The target was a plasmid stabilization system protein from Pirellulaceae, possibly a single domain of the full protein. Its binding site was a mostly helical surface bordered by a short stretch of strand, and the binder was a nanobody (VHH). All structures and outcomes described here were computed, with binding judged from a predicted interface and never measured.

Target sequence: MSRYLLSHSANANLDEIAGDASNAVAILEALHNTFQVLANHPGVGTLREDLLPGIRVFSPPRPANNYVIFFYPISGGIEVAAVIHGSRDWISMFTDGFRPKKS

Starting nanobody: QVQLQESGGGLVQPGGSLRLSCAASGTTKPLYHLGWYRQAPGKERELVASIRLFQEPEYAESVEGRFTISRDNVKNTLYLQMNSLKPEDTAMYYCRDQISDSWGQGTQVTVSS

The predicted pose of the binder on its target:
Amino acid sequence: MSRYLLSHSANANLDEIAGDASNAVAILEALHNTFQVLANHPGVGTLREDLLPGIRVFSPPRPANNYVIFFYPISGGIEVAAVIHGSRDWISMFTDGFRPKKS
Amino acid sequence: QVQLQESGGGLVQPGGSLRLSCAASGTTKPLYHLGWYRQAPGKERELVASIRLFQEPEYAESVEGRFTISRDNVKNTLYLQMNSLKPEDTAMYYCRDQISDSWGQGTQVTVSS
Repeated sequence: MSRYLLSHSANANLDEIAGDASNAVAILEALHNTFQVLANHPGVGTLREDLLPGIRVFSPPRPANNYVIFFYPISGGIEVAAVIHGSRDWISMFTDGFRPKKS
Repeated sequence: QVQLQESGGGLVQPGGSLRLSCAASGTTKPLYHLGWYRQAPGKERELVASIRLFQEPEYAESVEGRFTISRDNVKNTLYLQMNSLKPEDTAMYYCRDQISDSWGQGTQVTVSS
């Protein structure tokens, strides 16, 4: 079974969701299920080398559909770099020198 | 709002075992990120083990292989199984909800020959 690893930044993002969203458990469950799908099929995500070398993005299904998953394929699965609400200007974050922390 | 109550502490000889429990009340939903901390006399409070829903547990190096954190999401209860106890494990043990920063009152564990 392919595995997913969560970076420090990704876990911080998940903790923020847990504290902020009224339906947080359902959102977090959907996110973790999606991480496993991506671990099994890393090529499904959209390659966005304009943001960072090798980074892929994916929009999870409901109820997590307002979030964007940022991840890297790795040996044996994926590493999740960030989980960011789609309303955020995450393109500007990369342009301003922001980088998701690697584990 | 979230209230945490630890139990299961006590006096045990080196090499013994104890199982701590932390019952959560004031919420009907599972808590996302829970942890056990400990504080020995004259030392700072330190993380012992933590667990997030849907993820594998994490442990301090000093307890890995000896302690096991687990949770019962139906009862909203966190557990710490402590095996192969050593005198340096003597401390007050606290349960924490990492999201709301809620703490229990603590339960004393004393490992003495």

Residues were numbered sequentially along each chain, without an antibody numbering scheme. The target offered hydrophobic side chains (Leu14, Ala18, Val25, Leu28) among polar ones (Asn11, Asp15, Glu29, His32), with Tyr4 and Leu6 on the strand. The starting nanobody met this surface with Tyr32 and His33 of CDR1, Arg52, Phe54 and Gln55 of CDR2, and Ile99 of CDR3. Every change was made in the nanobody, and each design was compared with its parent, the best design up to that point.

The first design was L53A/I99E. In the parent, Leu53 of CDR2 only grazed the target's His32, while Ile99 rested against its Asp15 and Ala18. The modelled interaction became much weaker, and no reliable pose was found. Glutamate would have put a negative charge beside Asp15, a plausible source of repulsion, but its effect could not be separated from that of shortening Leu53.

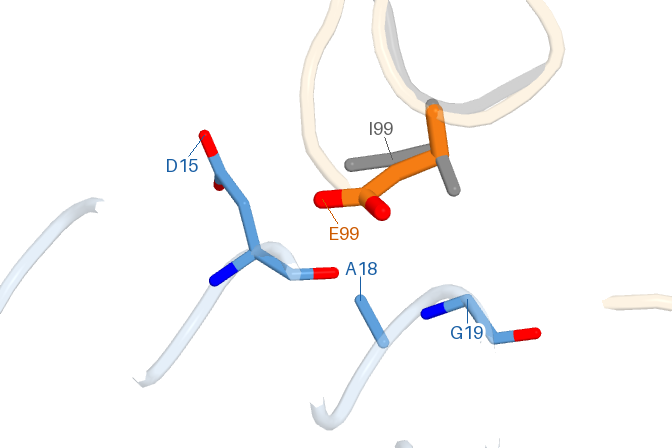
I99E overlaid on the parent's pose near target Asp15, Ala18 and Gly19, with the old side chain in gray, the new one in orange and target residues in blue. In every panel, a dashed line is a polar contact in that particular model; the text counts only contacts that most of the models share.

L53I/F54V altered two neighbors in CDR2: Leu53 again, and Phe54, whose ring lay on the target's Leu28, Glu29 and His32. The result was a far weaker modelled interaction, with no dependable placement of the nanobody. Valine was probably too small to cover the same surface, although two adjacent β-branched residues might also have distorted the loop.

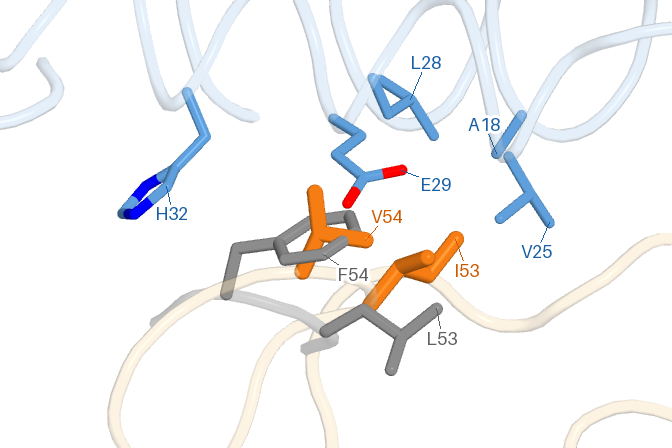
L53I/F54V with target Val25, Leu28, Glu29 and His32.

F54K replaced that same ring with a flexible, positively charged chain. This weakened the modelled interaction. Lys54 touched the target's His32 and formed a hydrogen bond to its Asn33, but lost Leu28 and made no salt bridge with Glu29. The new polar contact apparently did not repay the loss of a broad aromatic face.

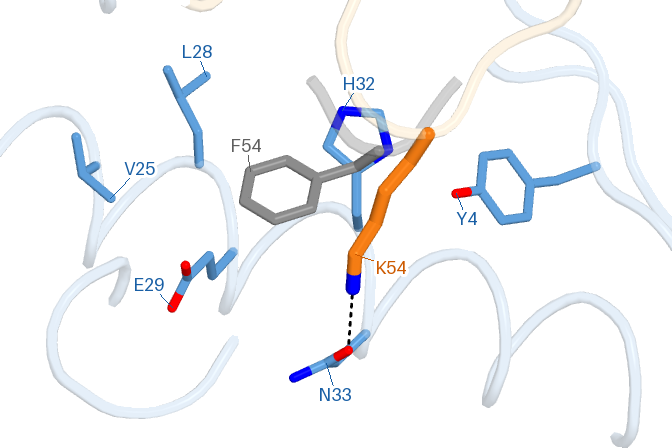
F54K with target Leu28, Glu29, His32 and Asn33.

F54Y added a hydroxyl to the ring lying over the target's Leu28, Glu29 and His32. The modelled interaction grew stronger, and this design became the parent. Tyr54 stayed against Glu29 and His32, though no longer Leu28, and the nanobody's Lys29 gained a contact with the target's Val25. The hydroxyl showed no hydrogen bond to the target, so the benefit may have come from a slight shift in seating or from a more polar ring suiting these polar neighbors.

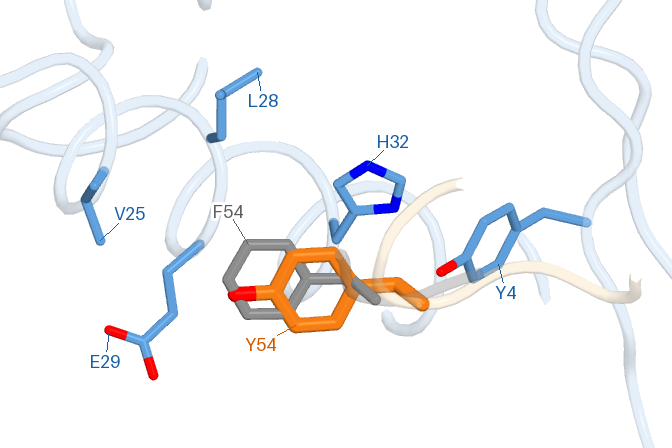
F54Y with target Tyr4, Leu28, Glu29 and His32.

K29Y changed the CDR1 lysine that now leaned on the target's Val25. A weaker modelled interaction followed, and Lys29 was retained. Tyr29 also lay against Val25, so the contacts did not explain the difference.

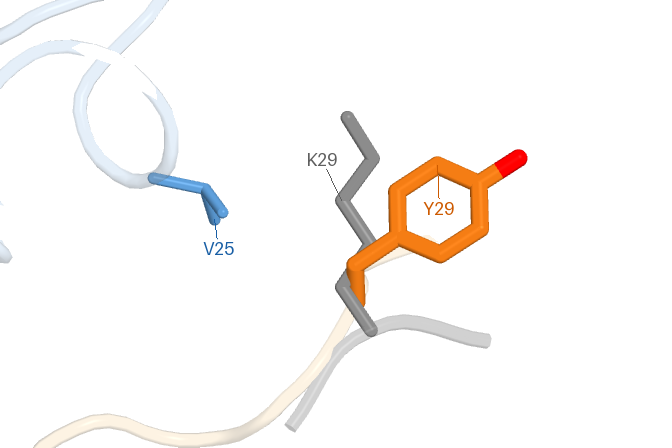
K29Y with target Val25.

Y54E put a carboxylate in place of the ring that met the target's Glu29 and His32. The modelled interaction weakened sharply, leaving no trustworthy pose. The likely causes were the loss of aromatic packing and the approach of a like charge to Glu29.

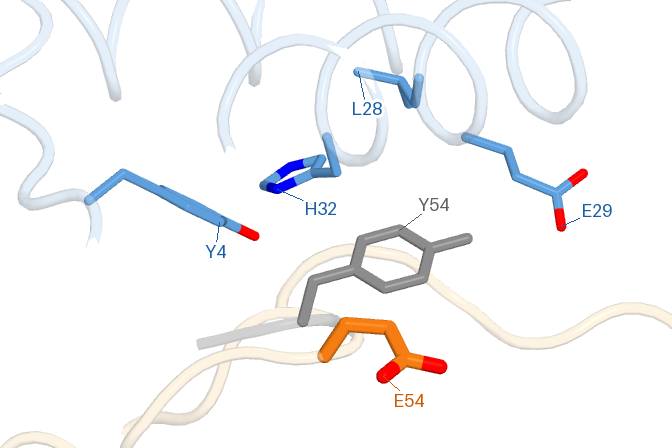
Y54E overlaid on the parent's pose near target Leu28, Glu29 and His32.

R52H changed the CDR2 arginine, which lay along the target's Asn11 and formed a salt bridge with its Asp15. The modelled interaction was much weaker, and the complex could not be placed with confidence. Histidine is shorter than arginine and mostly uncharged at neutral pH, so it was unlikely to sustain the salt bridge.

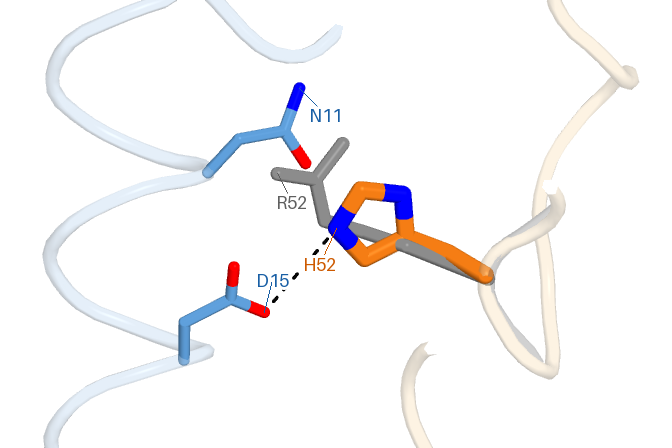
R52H with target Asn11 and Asp15.

Y54K/I99S removed both the ring on the target's Glu29 and His32 and the branched side chain on its Asp15 and Ala18. Together the changes left the modelled interaction far weaker, without a credible pose. Lysine at 54 had been unfavorable before, and serine offered little nonpolar surface to Ala18, but the share due to each change was unknown.

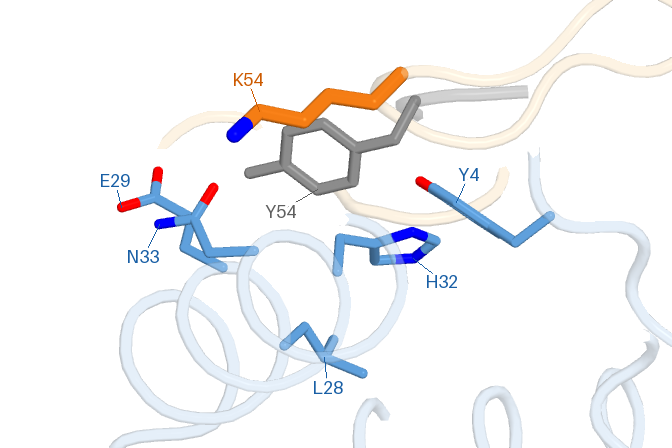
Y54K with target Leu28, Glu29, His32 and Asn33.

Y54W/Q98F changed the tyrosine over the target's Glu29 and His32, along with Gln98 of CDR3, which had no persistent contact with the target. The modelled interaction strengthened, and both changes were carried forward. Trp54 covered Leu28 as well as Glu29 and His32 and made a backbone hydrogen bond with the target's Tyr4, while the contact between the nanobody's Lys29 and the target's Val25 disappeared. Phe98 made no lasting contact either. The larger indole surface offered a plausible explanation, but neither change was tested alone, and Phe98 could have acted indirectly through the shape of CDR3.

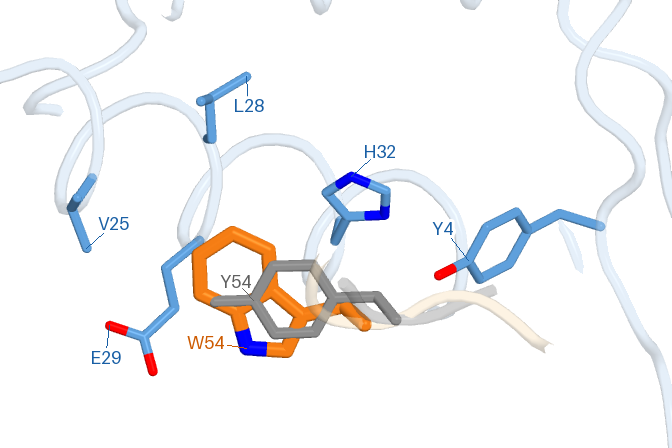
Y54W with target Tyr4, Val25, Leu28, Glu29 and His32.

R52N placed a short amide where arginine had contacted the target's Asn11 and paired with its Asp15. There was a large drop in the strength of the modelled interaction, and no reliable pose emerged. Asparagine can donate hydrogen bonds, but it has neither the charge nor the reach that probably tied this position to Asp15.

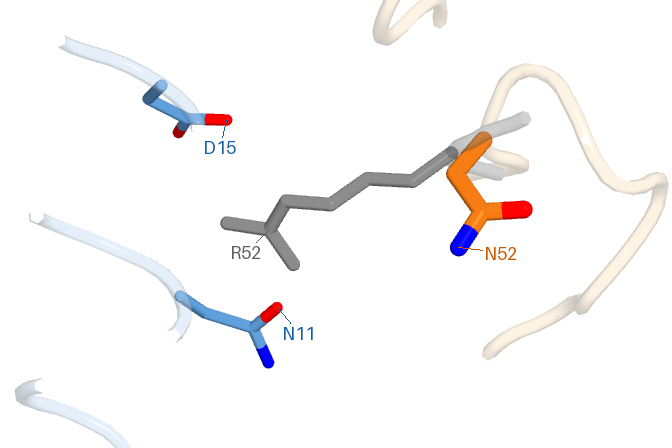
R52N overlaid on the parent's pose near target Asn11 and Asp15.

R52Q offered the same two target residues an amide one methylene longer. This too gave a much weaker modelled interaction and an uncertain placement. The extra length did not rescue the neutral group, which suggested that hydrogen bonding alone could not replace the ion pair.

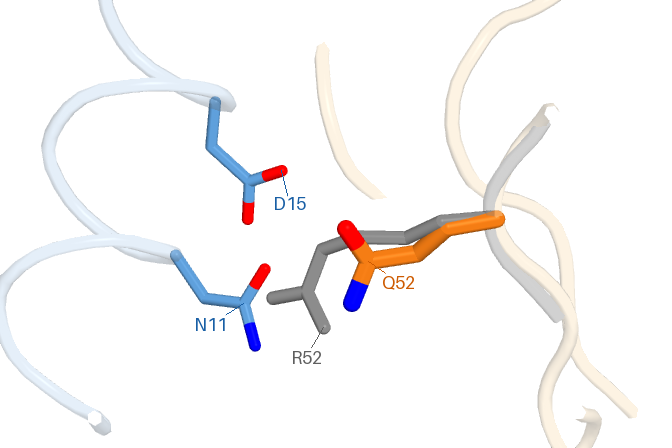
R52Q overlaid on the parent's pose near target Asn11 and Asp15.

Q55N shortened the CDR2 glutamine, which touched the target's Leu6 and His32 and hydrogen-bonded to its Asn11. The modelled interaction became far weaker. Asn55 kept the bond to Asn11 but no longer reached Leu6 or His32. The parent's hydrogen bonds from nanobody Tyr32 to target His32 and from nanobody Trp54 to target Tyr4 were also lost. Glutamine's length therefore seemed to matter both for its own packing and for seating the residues around it.

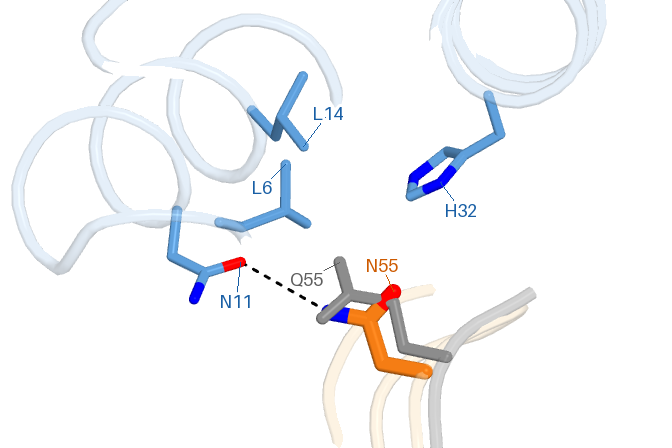
Q55N with target Leu6, Asn11, Leu14 and His32.

L53F enlarged the CDR2 leucine that had only marginal contact with the target's His32. The change greatly weakened the modelled interaction. Phe53 remained just as peripheral, and the nanobody's Pro30 gained a contact with the target's Val25. These contacts did not account for the loss, though a bulkier residue between Arg52 and Trp54 might have disturbed the loop that presented them.

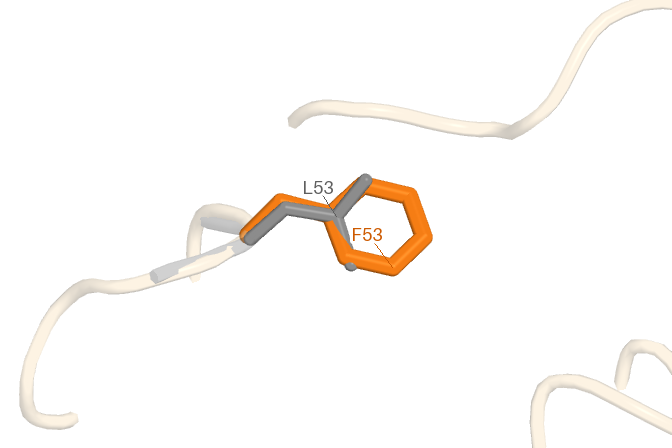
L53F, with no target residue close enough to be drawn.

Y32H/I99L changed residues in CDR1 and CDR3. The nanobody's Tyr32 had nestled among the target's Leu14, Asp15, Ala18 and Leu28 and hydrogen-bonded to its His32, and Ile99 had adjoined Asp15 and Ala18. The modelled interaction came out much weaker, with no convincing pose. A smaller, more polar imidazole probably fitted this largely hydrophobic patch poorly, but the altered branching at 99 may also have contributed.

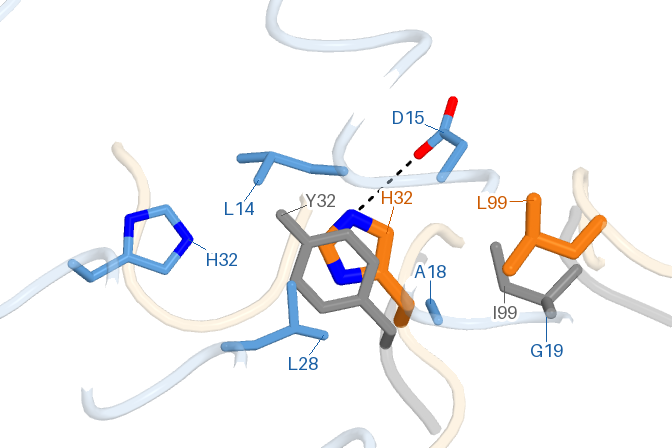
Y32H/I99L with target Leu14, Asp15, Ala18, Leu28 and His32.

Y32K/E56G replaced the same tyrosine with lysine and removed the side chain of Glu56, a CDR2 residue without a consistent target contact. Again the modelled interaction was far weaker and the pose undetermined. Lysine would have brought a charge near the target's Leu14 and Leu28, and glycine could have loosened CDR2, so neither change could be singled out.

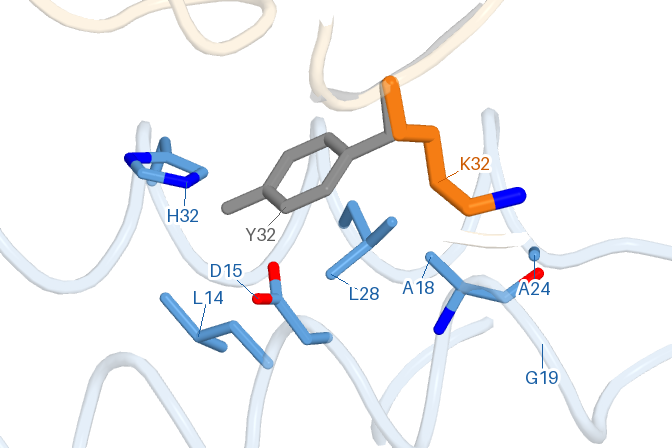
Y32K overlaid on the parent's pose near target Leu14, Asp15, Ala18, Leu28 and His32.

Y32L, made alone, put an aliphatic side chain into the patch that tyrosine had filled between the target's Leu14, Ala18 and Leu28. The modelled interaction lost much of its strength, and no dependable pose remained. Hydrophobicity alone appeared insufficient. Leucine lacked both the flat ring and the hydroxyl able to bond to the target's His32, and this design could not show which mattered more.

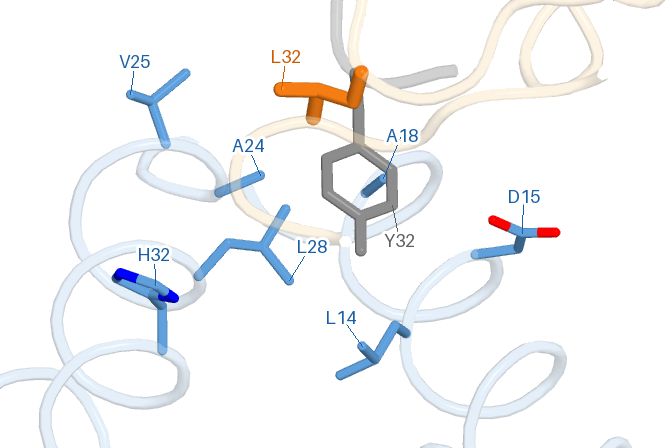
Y32L with target Leu14, Asp15, Ala18, Leu28 and His32.

P30T changed a CDR1 proline that just brushed the target's Val25. It produced a stronger modelled interaction and became the new parent. Thr30 had equally slight contact with Val25, so direct contacts did not explain the gain. Removing proline's backbone constraint may have let CDR1 settle more favorably.

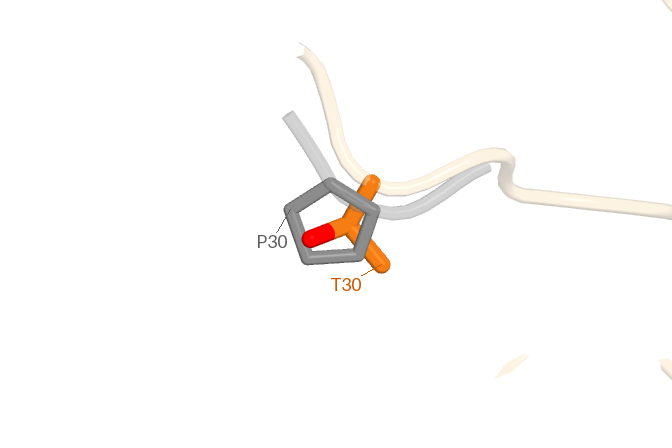
P30T, with no target residue near enough to be shown.

R52V substituted a small hydrophobic residue for the arginine spanning the target's Asn11 and Asp15. A much weaker modelled interaction resulted, with no reliable placement. Valine could neither pair with the carboxylate nor donate a side-chain hydrogen bond, and it probably left these polar residues without a suitable partner.

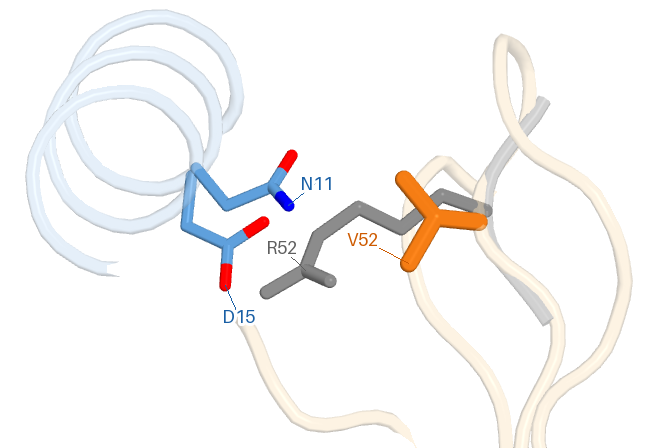
R52V overlaid on the parent's pose near target Asn11 and Asp15.

T30D/R52F introduced an acid at the position skimming the target's Val25 and an aromatic ring in place of the arginine paired with its Asp15. The modelled interaction weakened greatly, and the pose was again unresolved. Loss of the salt bridge would have been consistent with the other changes at 52, although the effect of Asp30 was not isolated.

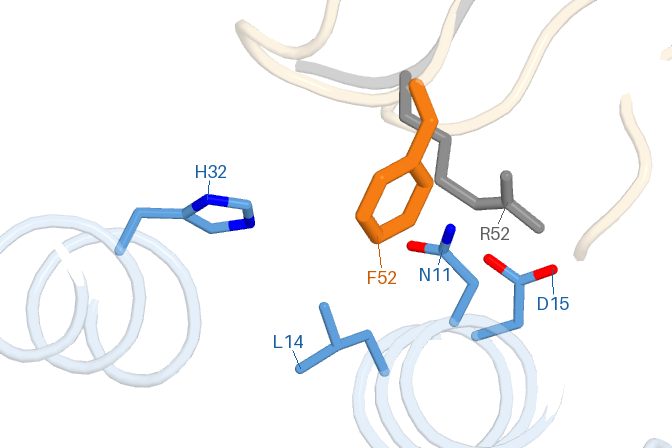
R52F overlaid on the parent's pose near target Asn11, Leu14, Asp15 and His32.

The best design overall was P30T/F54W/Q98F relative to the starting nanobody, and its modelled interaction was far stronger than at the start.

Final nanobody: QVQLQESGGGLVQPGGSLRLSCAASGTTKTLYHLGWYRQAPGKERELVASIRLWQEPEYAESVEGRFTISRDNVKNTLYLQMNSLKPEDTAMYYCRDFISDSWGQGTQVTVSS

Its interface was predicted with confidence. Trp54 lay across the target's Val25, Leu28, Glu29 and His32, although the earlier hydrogen bond to Tyr4 was not seen in this model. The nanobody's Tyr32, Arg52, Gln55 and Ile99 kept the contacts described above, and its His33 both touched and hydrogen-bonded to the target's Asp15.

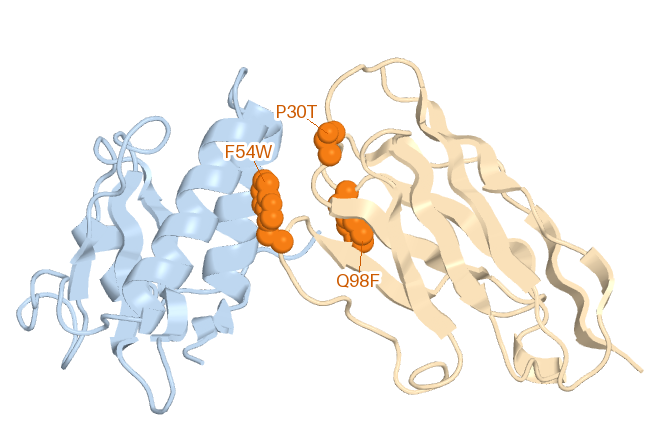
The final complex, with the target in pale blue, the nanobody in pale orange and the side chains that differ from the start as orange spheres.

Taken together, the predictions favored a binder that covered the target's helical face with aromatic side chains and met Asn11 and Asp15 with long polar ones. In the nanobody, this meant tyrosine at 32 against the target's Leu14, Ala18 and Leu28, and a large aromatic residue at 54 over its Leu28, Glu29 and His32, with tryptophan in the best design. They also favored arginine at 52 for the salt bridge to Asp15, and glutamine at 55 to bond to Asn11 while still reaching Leu6. The nanobody's His33 and Ile99 completed the interface around Asp15, but the first was never varied and the second never alone, so their requirements remained open. At the margin, threonine was preferred to proline at 30, and lysine to tyrosine at 29. The predictions argued against neutral replacements for Arg52, charged residues at 54, leucine at 32, a shorter amide at 55, and added bulk at 53, even though that position hardly met the target.